# A minibinder for a Halobaculum Hsp20 protein

Our target is a Halobaculum protein of the Hsp20/alpha crystallin family, or possibly just one domain of it.

Here is its sequence: MSSFPFNETQVESRGGETSQATDWNVTQSTQEPTFQPNQQRFAYPDVDIVDAGDSVIAYVDLPGYDADDIRVRIDQQTLLIDATREEEIGETDTVVARERPTTVERMVTLPAVVRAGGAEAELNDGVCMISLPKAATDRYEEIHVKGE

The site is a stretch of strands that includes R73, D75, T78, L80 and E105 through T109. Beside them, loops contribute F42, Y44, D46 and Q77. We approach it with a 94-residue minibinder that makes contact through helices 2 and 5.

Here is the starting binder: HRLSRREEAIRRLAALAQSGDPRARSMATDIARFGIHHAQSPEQRRVFEEILARIDADESFDVDDFEGADSLDEFFATDKGQLMLRILRRFRNQ

Computed backbone of the complex, before any changes:
Amino acid sequence: MSSFPFNETQVESRGGETSQATDWNVTQSTQEPTFQPNQQRFAYPDVDIVDAGDSVIAYVDLPGYDADDIRVRIDQQTLLIDATREEEIGETDTVVARERPTTVERMVTLPAVVRAGGAEAELNDGVCMISLPKAATDRYEEIHVKGE
Amino acid sequence: HRLSRREEAIRRLAALAQSGDPRARSMATDIARFGIHHAQSPEQRRVFEEILARIDADESFDVDDFEGADSLDEFFATDKGQLMLRILRRFRNQ
């Protein structure tokens, strides 16, 4: 038989009444409320977009995600990022607050048409840097003038 | 009662834009721009441009606000339209 005995007191709640913040009373009790804050488990990561001339560079904040958790997709001027991570909460833990998302997804419109060929992505210290070469847009061709 | 794909998409986009989260509003802007870039007709493009204008103006909107919104039925039958719906469905509507 493991662990300490627990006193679980049932509290009948009738239309909750809350004390004002100025009526703060700290009492040691064997009865602890369970906090289940209403939080989003899905979020939109912050993104910076840089036009670097021949390429577009995106910096995406993905703290706590592994590279294998991240998917980056490109279509013309559209960048799609999604990522999912596992929570690190033990089976014996009590969740008091849960604000960190497990899944993120972001759609970004880029300042130029890009190509997947030569695209690179690297995750360092929770920031995913995505380098996207622009499609060849500054092309001119010399037209040979025929004589005769 | 089931919403059409266009009604669902426009309402989800409005909810995303009006959630009070600046990042959600940025996402809504980018989704509207995706529609503009992948529109298959001038009318589809115009509807998405009007949606973007409402988002930029921080105005609420619904499907009945857009003349020619029926044109989006064809958009949502395409792979791009399905992608937009999938993304929008990940953001809970209330």

Every structure and every gain or loss in binding here is a computed prediction, unchecked by measurement. A script chooses the changes, always in the binder. Each mutant is built on the best design so far, the working design, and replaces it only if it comes out ahead.

## The two contact helices

We begin with R23I+F34M+I87K. R23 lies against target Y44 and forms a salt bridge with D46, F34 rests on target T78 and M107, and I87 on target E105. This mutant is a far poorer predicted binder, and no reliable pose emerges. Losing a salt bridge and putting a charge in place of a packed isoleucine could both hurt, but we cannot separate the changes.

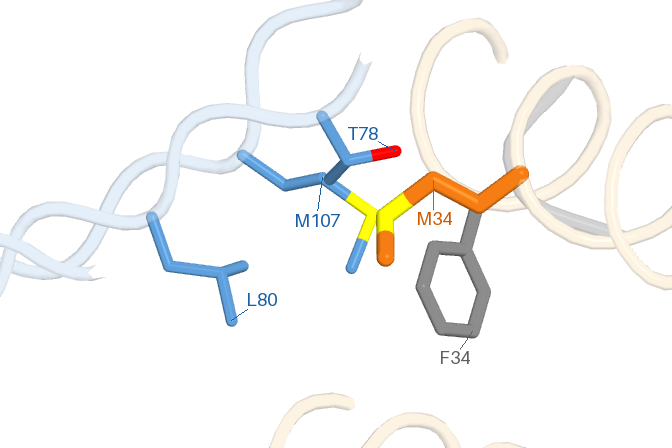
F34M is overlaid on the earlier pose near target T78, L80 and M107, with the old side chain gray, the new one orange and target residues blue. The close-ups each come from a single predicted structure, whose polar contacts are dashed; only those that persist from model to model count as bonds in the text.

Now take S26R+M27A+L83I. S26 only grazes target R106, M27 lies on target R106 and M107, and L83 on target L80. The combination is expected to enhance affinity, so it becomes the working design. The binder repositions: R26 forms a salt bridge with target D46, despite sitting near the positive R106, while A27 meets target Y44 and I83 stays on L80. Binder D30 gives up contacts with target V108 and the T109 backbone but gains a hydrogen bond to Y44. Perhaps the small alanine lets the helix settle while the arginine reaches an acid, though neither is tested alone.

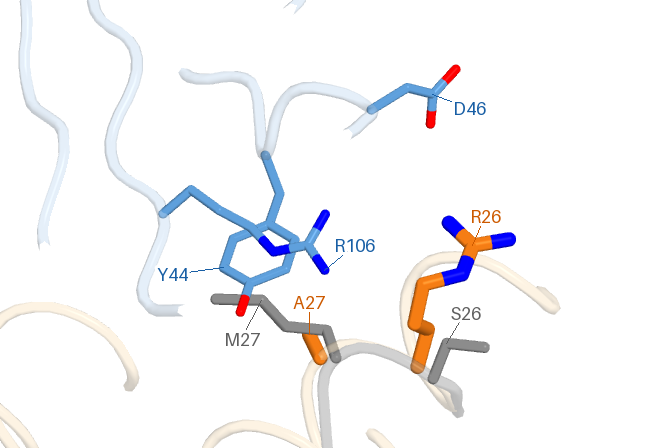
M27A and S26R are shown with target Y44, D46 and R106, the old binder overlaid on the new pose.

What about F34N+H38Y+K80Y? F34 covers target T78 and M107, H38 touches target D75 and hydrogen-bonds to T78, and K80 forms a salt bridge with target D75. Predicted affinity is essentially unchanged, and we keep the working design. N34 hydrogen-bonds to target T78 and T109, Y38 to target T78 and the D75 backbone, and Y80 to target D75. These bonds may simply make up for the lost packing and charge pair.

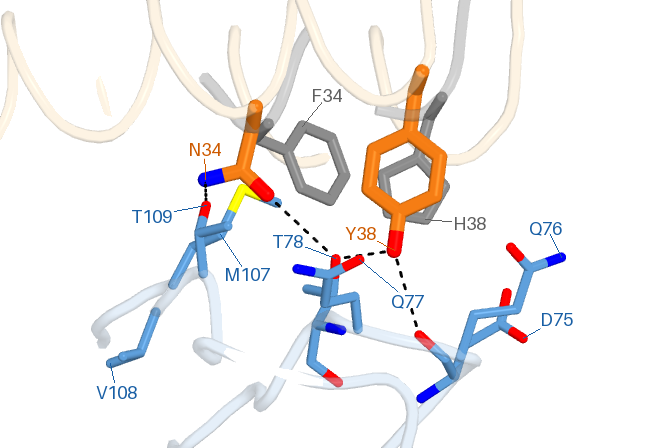
F34N and H38Y are shown among target D75, Q77, T78, M107 and T109.

## Along helix 5

Consider F91L alone. The binder's phenylalanine sits against the target's two loop aromatics, F42 and Y44. The change is expected to reduce affinity. Leucine touches the same pair, in a shifted pose, so the likely difference is the quality of the fit: a broad, flat ring suits aromatic neighbours better than a branched chain.

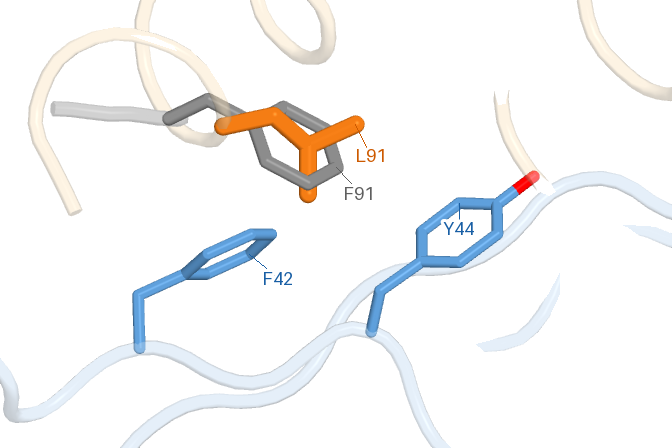
F91L is shown beside target F42 and Y44.

In R23H+I87A+R90Q, we replace R23, which pairs with target D46; I87, which lies on target E105 and M107; and R90, which rests on target F42 and pairs with E105. Predicted affinity falls steeply, and the binder cannot be placed with confidence. Removing both arginines along with hydrophobic bulk plausibly takes away too much support.

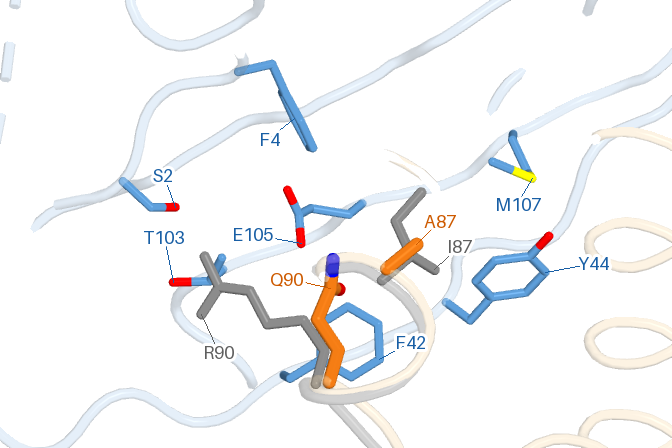
R90Q and I87A are overlaid on the earlier pose near target F42, Y44, T103, E105 and M107.

With K80P, we change only the lysine that forms a salt bridge with target D75. The result is a much poorer predicted binder. Proline makes no lasting contact, the pose moves, and binder H38 and R90 lose their packing on target D75 and F42, respectively. Proline also lacks a backbone hydrogen to donate, so it may disturb helix 5.

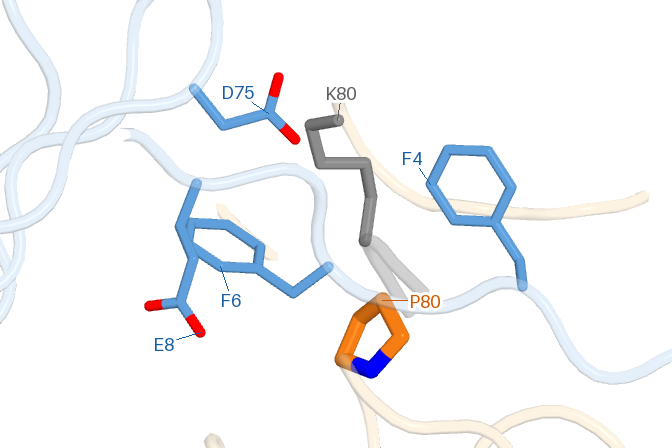
K80P is shown with target D75, F4, F6 and E8.

K80A replaces that same partner of target D75. It is expected to reduce affinity, though less severely than proline. Alanine also makes no lasting contact, and the pose shifts. Since alanine suits a helix, the loss suggests that reaching D75 matters in itself. That fits the earlier mutant with tyrosine here, which keeps the contact and holds level.

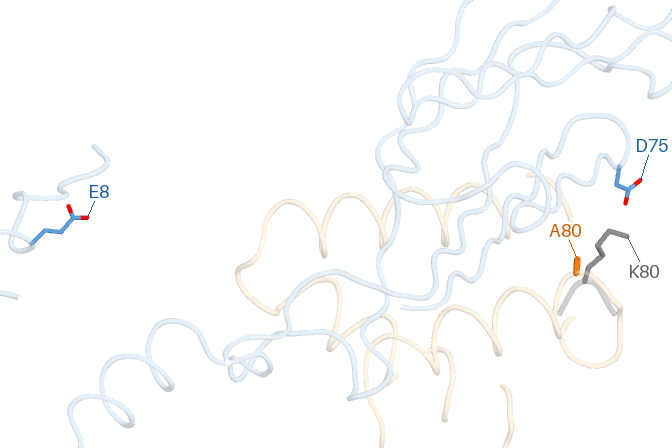
K80A is shown with target D75 and E8.

## Target M107 and the aromatic loop

We turn to I31T, at a helix 2 residue that leans on target M107. This mutant is a better predicted binder and becomes the working design. Threonine, also branched but smaller and more polar, still leans on M107. The contacts do not explain the gain.

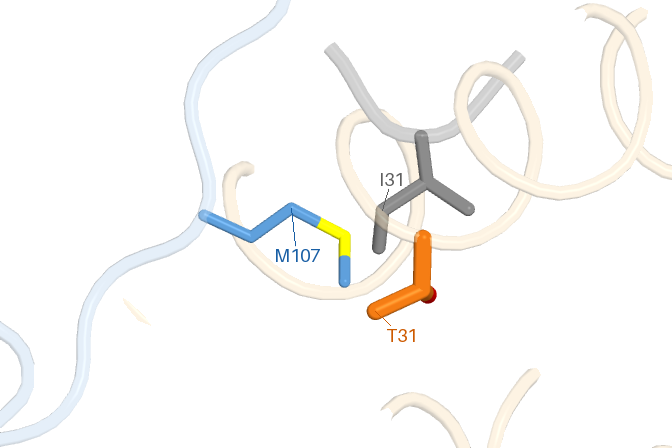
I31T is shown next to target M107.

The mutant R45K+D64E+F91L combines two positions that have no lasting target contact with the ring that meets target F42 and Y44. It is expected to reduce affinity greatly. K45 and E64 stay out of contact, and L91 keeps both partners. Elsewhere, binder R26 stops packing against target R106, and binder D30 loses its hydrogen bond to target Y44. F91L is the natural suspect, given its earlier result.

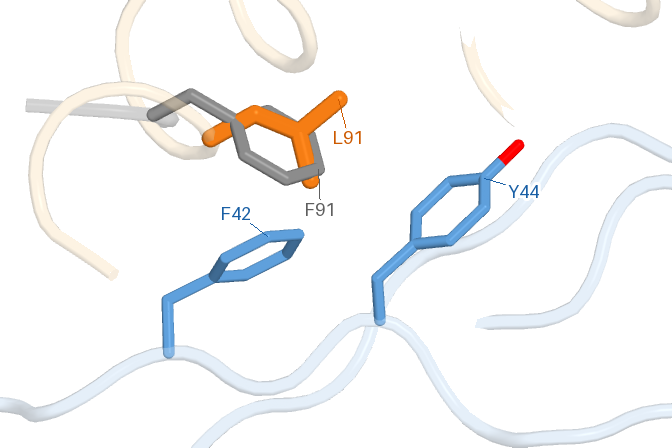
F91L, from R45K+D64E+F91L, is shown with target F42 and Y44.

Now H37Y+F91L+R92K. H37 touches target Q77, F91 sits on target F42 and Y44, and R92 has no regular partner. Here we get a far poorer predicted binder. Y37 extends to target T109 while keeping Q77, and L91 stays on the aromatics, but binder R26 again loses its packing on target R106. Any benefit from the tyrosine may be hidden by the leucine.

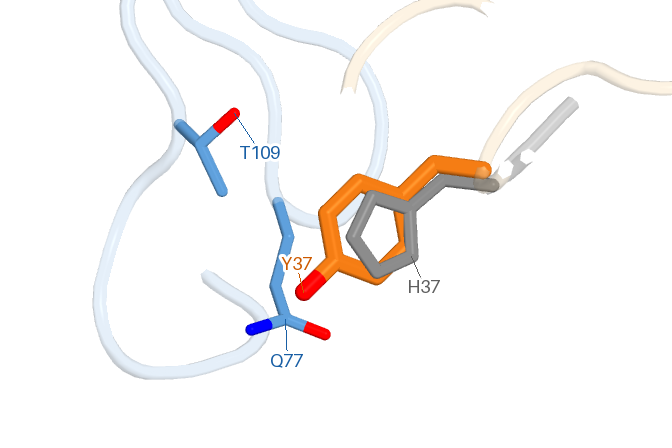
H37Y is shown with target Q77 and T109.

What does F91L do alone, now that the working design carries T31? The ring being replaced still lies on target F42 and Y44. The expected drop in affinity is large. Leucine retains both neighbours, but the binder shifts: its I87 gains packing on target Y44 and R106, while its R26 and T31 lose packing on target R106 and M107, respectively. So F91L could by itself account for the previous two results, perhaps because the ring helps seat both helices.

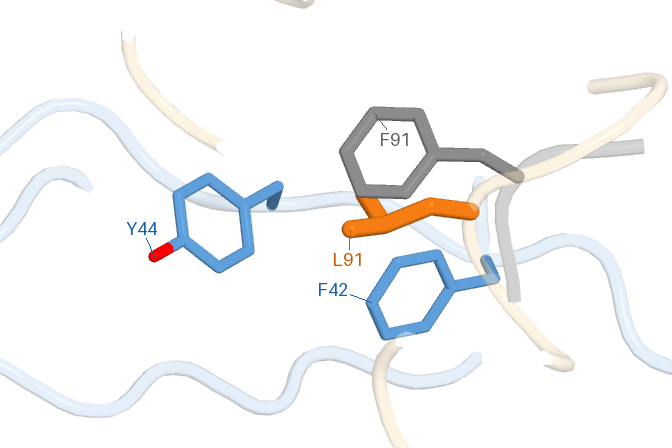
F91L is shown with target F42 and Y44, the old binder overlaid on the new pose.

## Around target Y44, E105 and R106

In D30Y+I83V+Q94K, look at what D30 does: it hydrogen-bonds to target Y44, forms a salt bridge with R106 and touches M107. I83 lies on target L80, and Q94 has no lasting contact. The mutant is expected to reduce affinity sharply, and it yields no trustworthy pose. A bulky, neutral tyrosine cannot supply the charge pair, which is a likely cause, although the shorter valine may contribute.

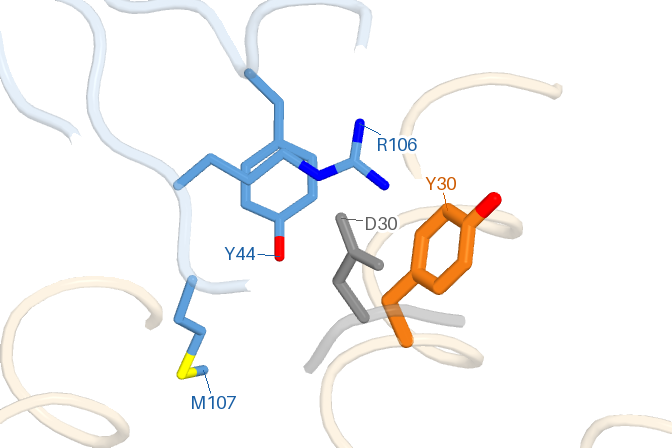
D30Y is shown with target Y44, R106 and M107.

D30G+R86E+N93F changes that same partner of target Y44, R106 and M107. It also changes R86, which pairs with target E105 while sitting near the positive R73, and N93, which has no regular partner. This is a much poorer predicted binder, with no dependable placement. Glycine removes the side chain and tends to loosen helices. Glutamate might suit target R73, but it would also face the negative E105.

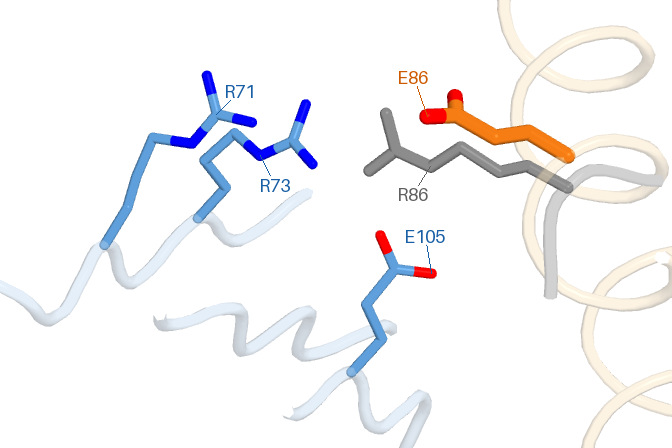
R86E is overlaid on the earlier pose near target R71, R73 and E105.

With F91Q, a polar side chain replaces the ring on target F42 and Y44. Predicted affinity drops a long way. Glutamine hydrogen-bonds to the backbone of target A43 and still touches Y44, but leaves F42. As the pose moves, binder R90 also leaves F42, and binder D30 loses its bond to Y44. A new hydrogen bond apparently cannot repay the lost aromatic packing.

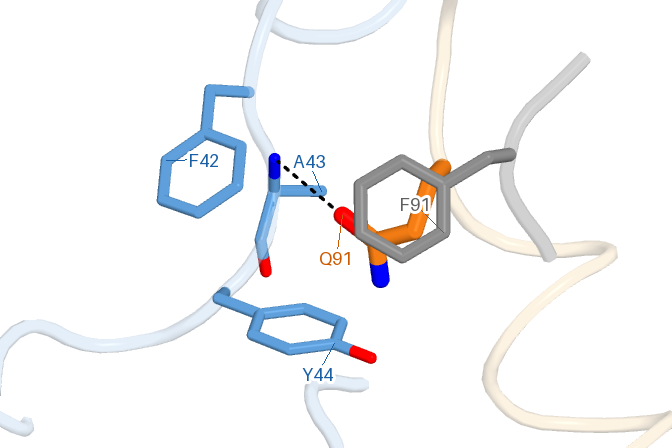
F91Q is shown with target F42, A43 and Y44.

Take D30H+H38S+Q94R. D30 engages target Y44, R106 and M107, H38 touches target D75 and hydrogen-bonds to T78, and Q94 has no lasting contact. The set is expected to reduce affinity heavily, and the pose is too uncertain to read. Tyrosine, glycine and histidine at position 30 all accompany this same result. That points to a need for the acid, although each comes with other changes.

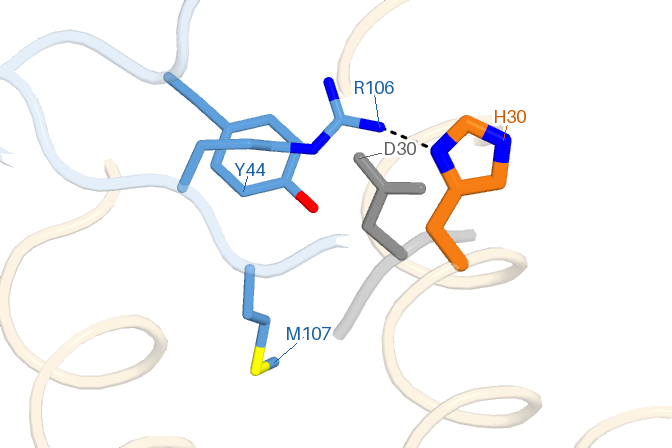
D30H is shown with target Y44, R106 and M107.

I83W+R90K+F91L works along helix 5. I83 rests on target L80; R90 touches target F42, hydrogen-bonds to T103 and pairs with E105; and F91 meets target F42 and Y44. We get a far poorer predicted binder. In the shifted pose, W83 covers target L80 and M107, K90 keeps F42 and E105 but drops T103, and L91 keeps its partners. Because F91L alone is so costly, we learn little about the other two changes.

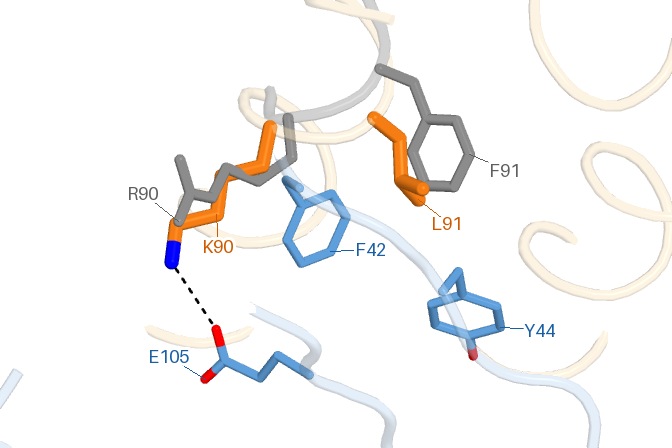
R90K and F91L are shown with target F42, Y44 and E105, the old binder overlaid on the new pose.

## Target T78, T109 and the edges of the site

Consider F34N+H38L+D79E. F34 lies on target T78 and M107, H38 contacts target D75 and T78, and D79 has no regular partner. This mutant is expected to enhance affinity, and we carry all three changes forward. N34 hydrogen-bonds to the backbone of target M107 and T109 and to the T109 side chain. L38 only brushes target T78 and M107, and E79 stays out of contact. The pose shifts, and binder K80 now lies along target D75, T78 and M107, while binder T31 leaves M107.

Asparagine's amide can both donate and accept hydrogen bonds, which probably suits exposed strand backbone. But F34N also appears in the mutant that holds level, so its benefit may depend on its neighbours.

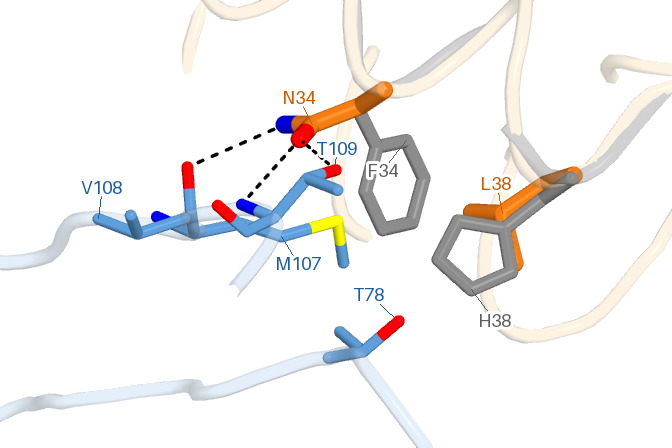
F34N and H38L are shown with target T78, M107, V108 and T109, the old binder overlaid on the new pose.

In R23L+E79L+F91T, the old R23 pairs with target D46, E79 has no lasting contact, and F91 sits on target F42 and Y44. The mutant is a poorer predicted binder. L23 merely skims target Y44 and D46, L79 target F6, and T91 target F42 and Y44. Trading a salt bridge and a well-seated ring for glancing contacts likely explains the loss.

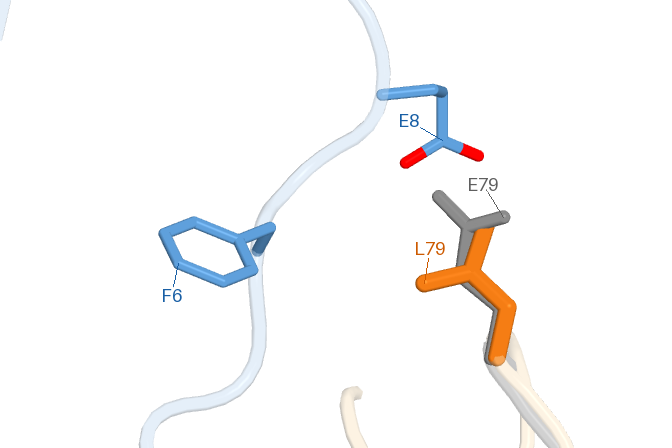
E79L is shown near target F6 and E8, the old binder overlaid on the new pose.

## The whole interface

The best design overall carries S26R+M27A+I31T+F34N+H38L+D79E+L83I. It is a far better predicted binder than the start, and its interface is modelled with confidence.

Here is its sequence: HRLSRREEAIRRLAALAQSGDPRARRAATDTARNGIHLAQSPEQRRVFEEILARIDADESFDVDDFEGADSLDEFFATEKGQIMLRILRRFRNQ

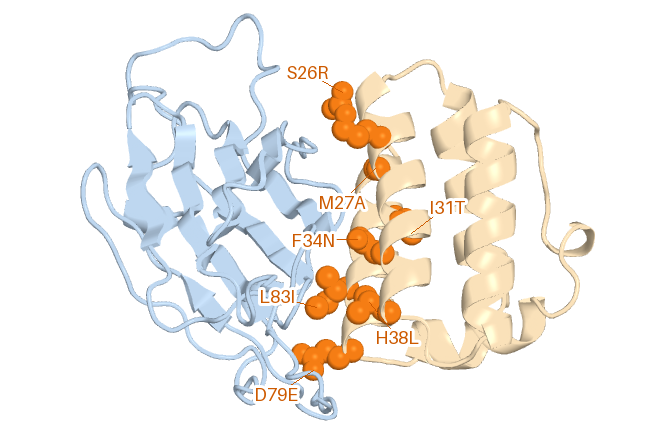
The whole complex shows the target in pale blue and the binder in pale orange, with side chains that differ from the start as orange spheres.

So what does this target want? The predictions favor an aromatic ring at binder position 91, against target F42 and Y44, and a side chain at 80 that reaches target D75, with lysine the one retained. They also favor threonine over isoleucine at 31, for reasons the contacts leave open. These lessons rest on single changes.

The other preferences come from combined changes and are less certain. The predictions favor binder arginines at 23 and 26 facing target D46, arginines at 86 and 90 facing target E105, and aspartate at 30 between target Y44 and R106. Around those charges, the best binder places a small alanine at 27 against target Y44, isoleucines at 83 and 87 for hydrophobic packing, and asparagine at 34 along the backbone of target M107 and T109.

The predictions disfavor leucine or glutamine at binder position 91, proline or alanine at 80, and combinations that remove the acid at 30 or the arginine at 23.